User: An aspartate sits between an isoleucine and a valine in a loop of my target, the co-chaperonin GroES from Acaryochloris. How do changes to a nanobody against this protein fare?

Target: MSTLTLNVSTVSPLGDRVFLKVNRAEEKTAGGILMPDTAQEKSQVGKVVSVGPGLRSGNGSYAPIDVQVGDQVLYAKYSGTDIKLGNEDYVLTKAQDILAIVT

Starting nanobody: QVQLVESGGGLVQPGGSLRLSCAASGFTISTYHMGWFRQDPGKEREFVAALGRLRGSTAYADSVKGRFTISRDNAKNTLYLQMNNPKPEDTAVYYCARIYVTGNYPNPYEPDYWGQGTQVTVSS

Modelled complex:
Amino acid sequence: MSTLTLNVSTVSPLGDRVFLKVNRAEEKTAGGILMPDTAQEKSQVGKVVSVGPGLRSGNGSYAPIDVQVGDQVLYAKYSGTDIKLGNEDYVLTKAQDILAIVT
Amino acid sequence: QVQLVESGGGLVQPGGSLRLSCAASGFTISTYHMGWFRQDPGKEREFVAALGRLRGSTAYADSVKGRFTISRDNAKNTLYLQMNNPKPEDTAVYYCARIYVTGNYPNPYEPDYWGQGTQVTVSS
């Protein structure tokens, strides 16, 4: 079956977009703390799987993509586009909506 | 009040080096993307370099790649541009800029504050 082979190599972000794999804290039950619903409405954590080339403005300004593949990042909830590839959840978001790198 | 003050400009020989400084006040430079731009008389300002607020990732105009290095000192709240091997075409007024990246601003990669500029002249 080759109808759809879903993996990170089939998504190449454009511009200032960053492709994240969504971390799901509520999937932890072995001593982990589930995120309450209110925390889910504020921000999310994801792992950077690919980055776009960056964005140039109309005046020639250029902002670099300031994260790299493998970073764990906190990003604004309700930003970007949710993408489901197979049984995995991803989000394609803008670099400006990445709030912090989480170690 | 947000303020950016450039210094360190002057006359430099081709192949020499010069370091520009930008002292920032009224905000913390590590919370914004920062950049250097330059302008020839009668022309539009052009992008030179940018430094990211998260990992400190850098971007450079093709004309300066490999020769210029952007950096910052967070303790001094100061942005730098190290200009190695300058060429006569690098002669310009150099501006420090704060680049707004946060939220839903219409132009998140456009500078919202500029310094007054410092002249760099590369002798021919």
């Amino acid at each position: 079956m080759s109808t759809l082979t879903l993996n990170v190599s089939t998504v190449s972000p454009l511009g200032d977009r960053v492709f994240l794999k969504v971390n799901r804290a509520e999937e932890k039950t072995a001593g982990g703390i589930l995120m309450p619903d209110t925390a889910q409405e504020k921000s999310q954590v994801g792992k950077v799987v690919s980055v776009g080339p960056g964005l140039r403005s109309g005046n020639g300004s250029y902002a670099p993509i300031d994260v790299q593949v493998g970073d764990q990042v906190l990003y604004a909830k309700y930003s970007g586009t949710d993408i489901k590839l197979g049984n995995e959840d991803y989000v394609l978001t803008k670099a400006q909506d990445i709030l912090a790198i989480v170690t | 009040q947000v303020q950016l003050v450039e210094s360190g400009g002057g006359l430099v020989q081709p192949g020499g080096s010069l370091r520009l400084s930008c002292a920032a006040s009224g905000f913390t430079i590590s919370t914004y993307h920062m950049g250097w731009f330059r302008q020839d008389p009668g022309k539009e300002r052009e992008f030179v370099a940018a430094l990211g607020r998260l990992r400190g990732s850098t971007a450079y105009a093709d004309s300066v790649k490999g020769r210029f290095t952007i950096s910052r000192d967070n303790a001094k709240n100061t942005l730098y541009l190290q200009m190695n091997n300058p060429k006569p075409e690098d002669t310009a007024v150099y501006y420090c800029a704060r680049i707004y990246v946060t939220g839903n601003y219409p132009n998140p990669y456009e500078p919202d504050y500029w310094g007054q500029g410092t002249q760099v002249t590369v002798s021919s």

Model: All structures and binding outcomes here are computational estimates, and none has been measured. Numbering runs sequentially along each chain, without an antibody scheme. Each candidate is built on the best design so far and compared with it.

User: What does changing the nanobody's arginine 55 to serine do, in CDR2?

Model: It is expected to give a weaker binder. Neither version has a reliable pose, so contacts cannot say why.

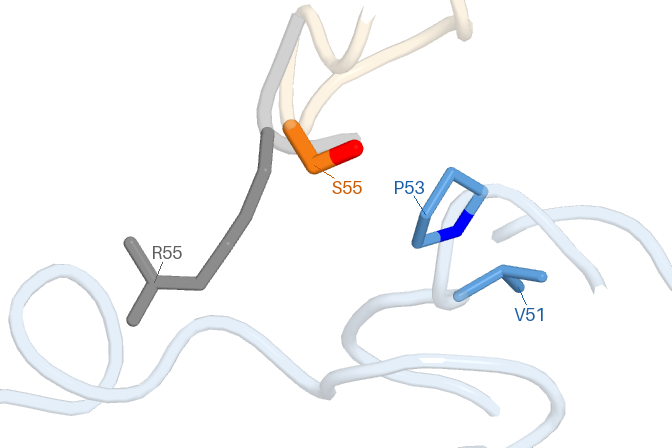
Arginine 55 to serine near target Val51 and Pro53, with the old binder overlaid on the new pose (old side chain gray, new orange, target blue). Here and below, any dashes link polar atoms that lie close in one sampled model; the text follows the consensus of the predictions, so the two can differ.

User: And tyrosine 109 to tryptophan, in CDR3?

Model: Predicted binding is about the same. The tryptophan rests against target Ala63, but the start has no dependable pose for comparison.

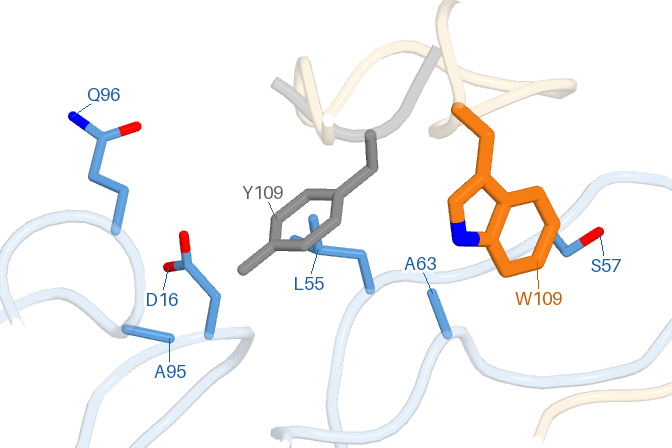
Tyrosine 109 to tryptophan, with target residues including Leu55, Ser57 and Ala63.

User: Proline 111 to serine, in the same loop?

Model: Little difference is expected. The serine finds no lasting contact with the target.

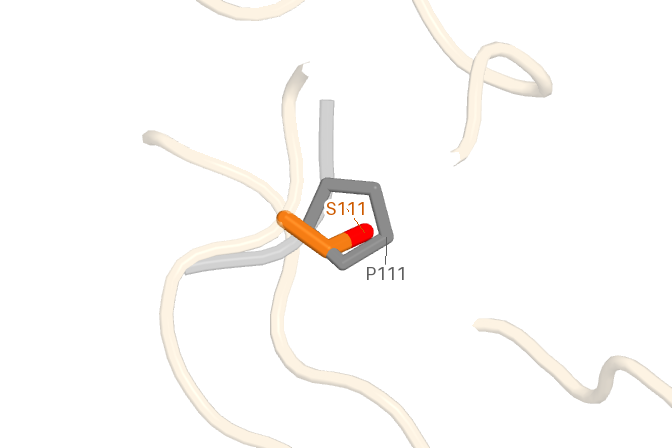
Proline 111 to serine, old binder overlaid on the new pose, with no target residue near enough to draw.

User: What about leucine 54 to aspartate, in CDR2?

Model: A weaker binder is predicted. The pose is uncertain both before and after, so the start remains the best design so far.

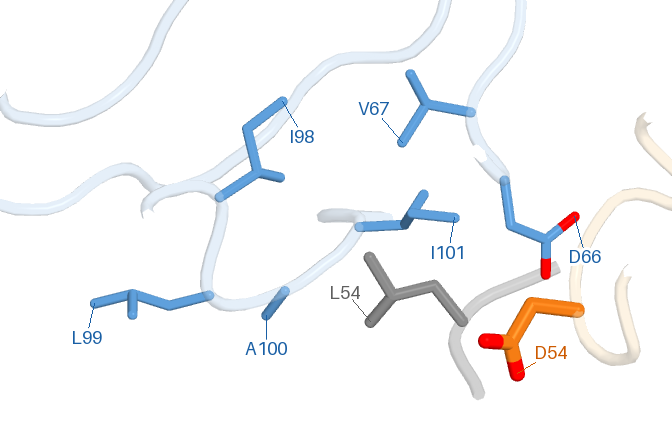
Leucine 54 to aspartate, with target Asp66, Val67 and Ile98 through Ile101.

User: Proline 106 to aspartate, in CDR3?

Model: This candidate is expected to be a much stronger binder, and the change is kept. A credible pose emerges, yet the aspartate only grazes target Ser57 and Asn59, too little to explain the gain. Removing the rigid proline may let the loop settle differently.

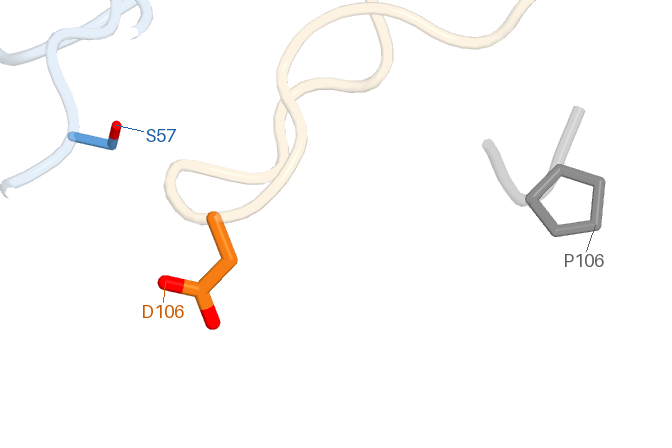
Proline 106 to aspartate near target Ser57, with the old binder overlaid on the new pose.

User: Arginine 55 to tyrosine?

Model: Expect a far weaker binder. The arginine forms a salt bridge with target Asp71, lies against Asp66, Val67, Gln68 and Ile101, and hydrogen-bonds to Asp66 through its backbone. Tyrosine cannot supply the positive charge, and the pose becomes unreliable.

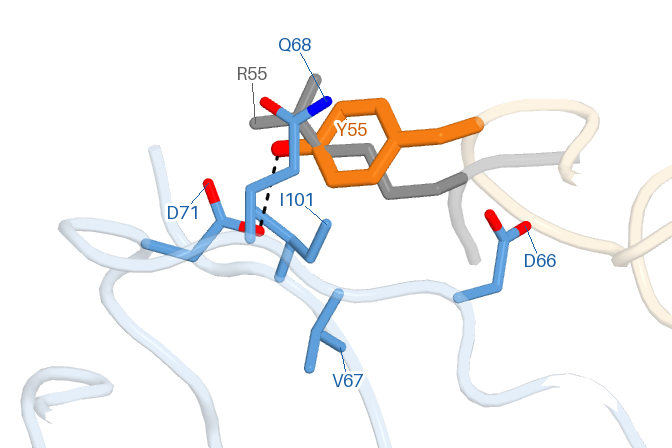
Arginine 55 to tyrosine, with target Asp66, Val67, Gln68, Asp71 and Ile101.

User: Leucine 54 to histidine?

Model: Predicted binding falls sharply. The leucine nestles among target Val67, Ile98, Ala100 and Ile101, touching Asp66 and bonding to it through its backbone. With histidine no clear pose remains, perhaps because a polar ring suits this greasy patch poorly.

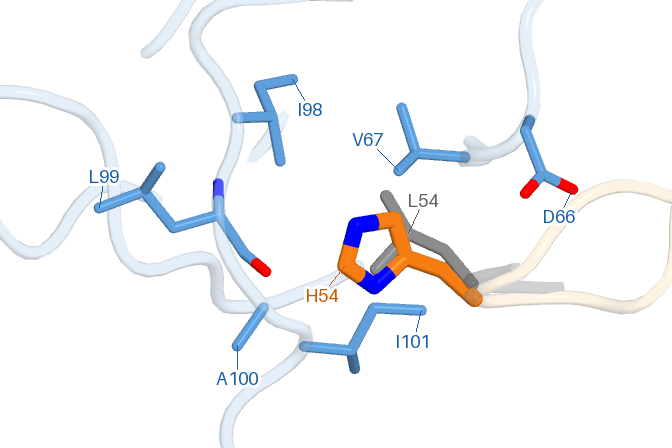
Leucine 54 to histidine, overlaid on the earlier pose, with target Asp66, Val67 and Ile98 through Ile101.

User: Tyrosine 109 to phenylalanine?

Model: That is expected to be a much weaker binder. Both rings lie against target Tyr62 and Ala63, but only tyrosine hydrogen-bonds to the Tyr62 backbone. Elsewhere, nanobody Leu54 stops packing against target Asp66, while new contacts form with target Arg56, Ser57 and Ser61. The missing hydroxyl probably outweighs those gains.

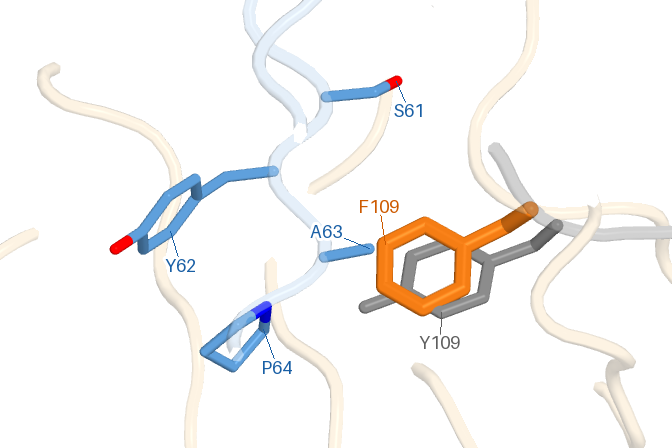
Tyrosine 109 to phenylalanine, with target Ser61 through Pro64.

User: Arginine 53 to isoleucine, in CDR2?

Model: A far weaker binder is predicted, with no trustworthy pose. The arginine touches target Leu99 and hydrogen-bonds to the backbone of Ile98 and Leu99, while its own backbone bonds to Asp66. Isoleucine's side chain donates no hydrogen bonds, a likely cause.

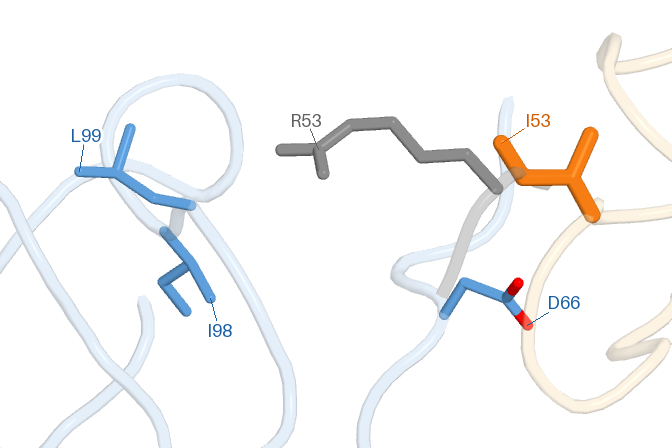
Arginine 53 to isoleucine, with target Asp66, Ile98 and Leu99.

User: Aspartate 106 to asparagine?

Model: The prediction hardly moves, so aspartate stays. Either residue just brushes target Ser57 and Asn59, and added contacts elsewhere with target Ser57 and Ser61 bring no clear benefit. The negative charge seems unnecessary.

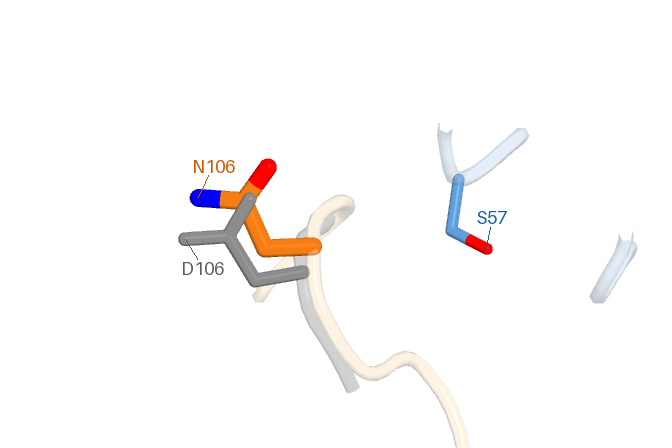
Aspartate 106 to asparagine, with target Ser57.

User: Leucine 54 to lysine?

Model: This candidate is expected to be a far weaker binder. Leucine's snug contacts give way to an uncertain pose. Aspartate, histidine and lysine all fare worse here, suggesting that the patch around target Val67 and Ile101 wants a nonpolar partner.

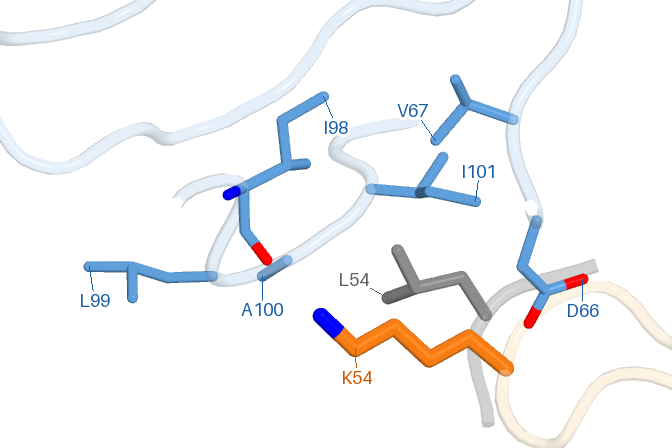
Leucine 54 to lysine, with target Asp66, Val67 and Ile98 through Ile101.

User: Tyrosine 105 to phenylalanine, in CDR3?

Model: It should bind about as well, by the prediction. Tyrosine leans on target Leu55, whereas phenylalanine skims Arg56 and Ser57, and nanobody Phe47 meets target Ser61. This hydroxyl appears dispensable.

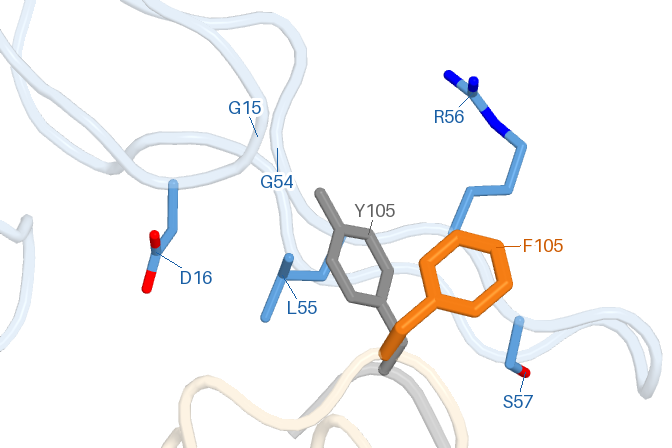
Tyrosine 105 to phenylalanine, with target residues including Leu55, Arg56 and Ser57.

User: Arginine 55 to lysine?

Model: A much weaker binder is expected. The charge survives, but the pose that holds the salt bridge to target Asp71 is no longer dependable. Since serine and tyrosine also lose ground, arginine's reach and broad, flat tip may matter alongside its charge.

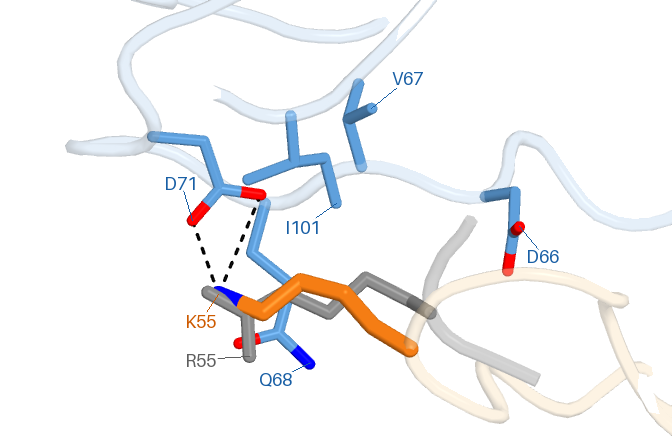
Arginine 55 to lysine, with target Asp66, Val67, Gln68, Asp71 and Ile101.

User: Serine 57 to valine, in CDR2?

Model: It is expected to be a stronger binder, and valine is carried forward. Serine's side-chain hydrogen bonds to target Asp66 and the Ile65 backbone disappear. Valine keeps the packing and backbone bond with Asp66 and adds contact with Pro64, a nonpolar pairing that plausibly repays the loss. Elsewhere, nanobody Phe47 gains target Ser61, and nanobody Leu54 loses target Ile98.

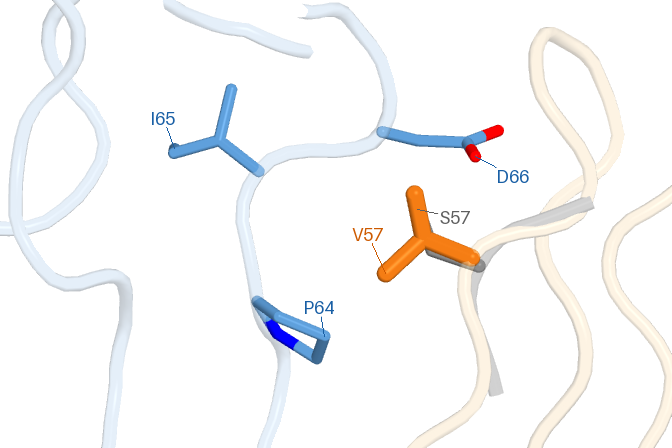
Serine 57 to valine, with target Pro64, Ile65 and Asp66.

User: Alanine 59 to valine, also in CDR2?

Model: Modelled binding is far weaker. Both residues sit against target Tyr62 and Pro64, so the contacts leave this unexplained. The space may be too tight for a branched side chain.

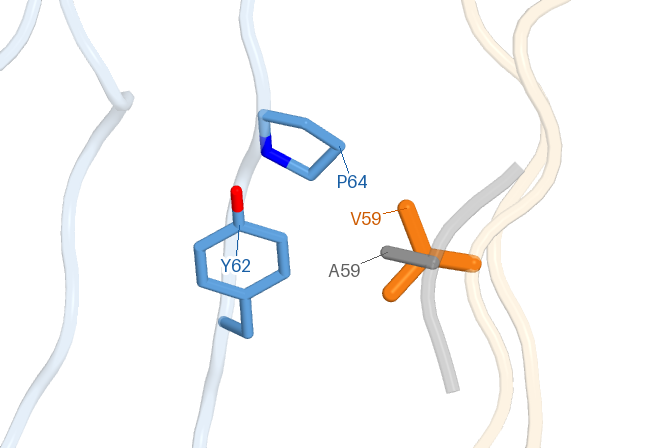
Alanine 59 to valine, with target Tyr62 and Pro64.

User: Asparagine 104 to tryptophan, in CDR3?

Model: No real shift is predicted. Each barely reaches target Leu55, so the extra bulk apparently goes unused, although nanobody Leu54 regains target Ile98.

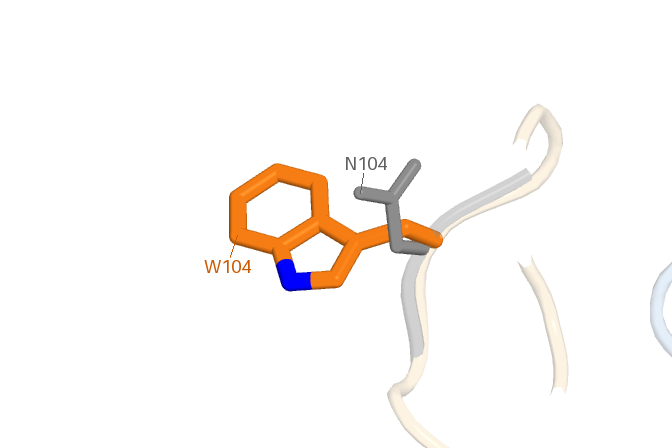
Asparagine 104 to tryptophan, with no target residue near enough to draw.

User: Tyrosine 109 to tryptophan, on the current design?

Model: Here it is expected to be a stronger binder, and it joins Asp106 and Val57. Like tyrosine, tryptophan touches target Tyr62 and Ala63 and hydrogen-bonds to the Tyr62 backbone, which phenylalanine cannot do. The contacts are unchanged, though the larger ring may fit more closely. Its lack of effect on the starting design suggests that the benefit depends on a settled pose.

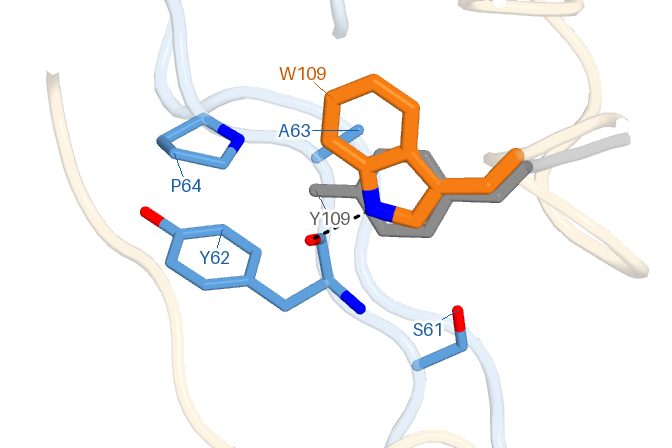
Tyrosine 109 to tryptophan, with target Ser61 through Pro64.

User: Tyrosine 105 to lysine?

Model: Expected binding stays level, so tyrosine remains. Packing against target Leu55 is traded for a hydrogen bond to the Arg56 backbone, seemingly an even exchange.

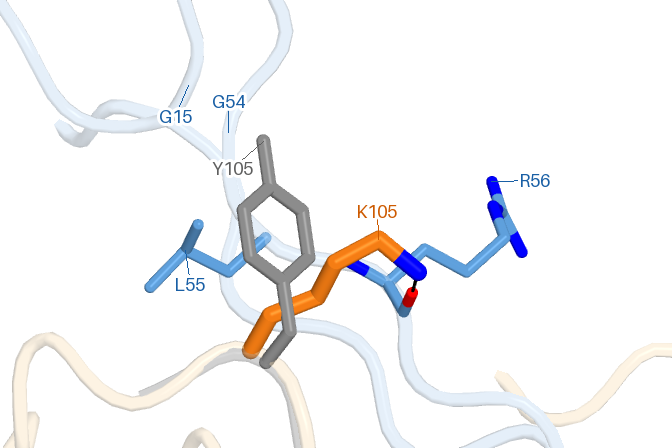
Tyrosine 105 to lysine, with target Gly15, Gly54, Leu55 and Arg56.

User: Isoleucine 99 to valine, in CDR3?

Model: The two are predicted to bind similarly. Neither side chain consistently touches the target, and isoleucine stays.

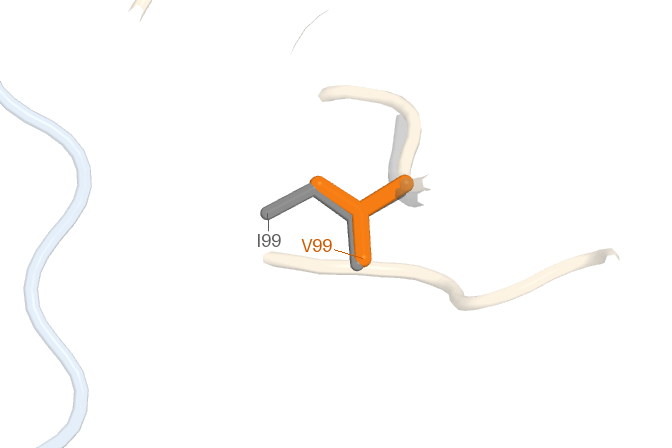
Isoleucine 99 to valine, with no target residue near enough to draw.

User: Which design is best overall?

Model: The one combining proline 106 to aspartate, serine 57 to valine and tyrosine 109 to tryptophan. It is expected to be a far stronger binder than the start, with moderate confidence in its modelled interface.

Final nanobody: QVQLVESGGGLVQPGGSLRLSCAASGFTISTYHMGWFRQDPGKEREFVAALGRLRGVTAYADSVKGRFTISRDNAKNTLYLQMNNPKPEDTAVYYCARIYVTGNYDNPWEPDYWGQGTQVTVSS

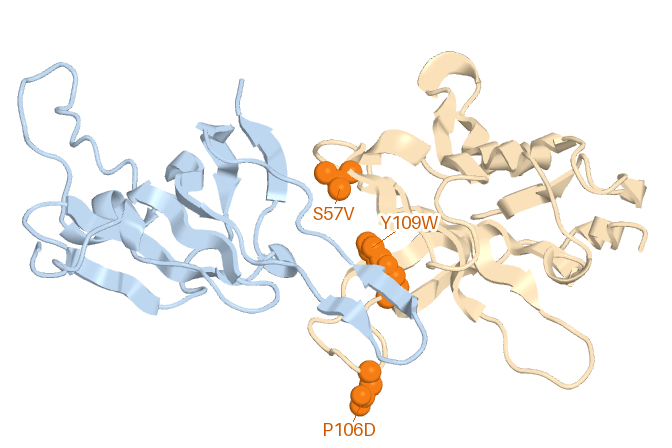
The final complex, with target in pale blue, binder in pale orange and side chains that differ from the start as orange spheres.

User: So what does this target want from a binder?

Model: The predictions favor a CDR2 that wraps around target Asp66, bonding to it through the backbone of nanobody residues 53 to 57. Within that stretch, they favor Arg53 for the target backbone at Ile98 and Leu99, Leu54 for the nonpolar patch of Val67, Ala100 and Ile101, Arg55 for Asp71, and Val57 for Pro64.

Against target Tyr62, they prefer a small residue at nanobody position 59 and an aromatic hydrogen-bond donor at 109, with tryptophan the best tried. Nanobody Pro108 and the framework's Phe47 and Asp62 add contacts, but are never varied. Position 106 does well with aspartate or asparagine, while 99, 104 and 105 tolerate the changes tried.

The predictions argue against proline at nanobody position 106, polar or charged residues at 54, valine at 59, phenylalanine at 109, and giving up arginine at 53 or 55, even for lysine at 55.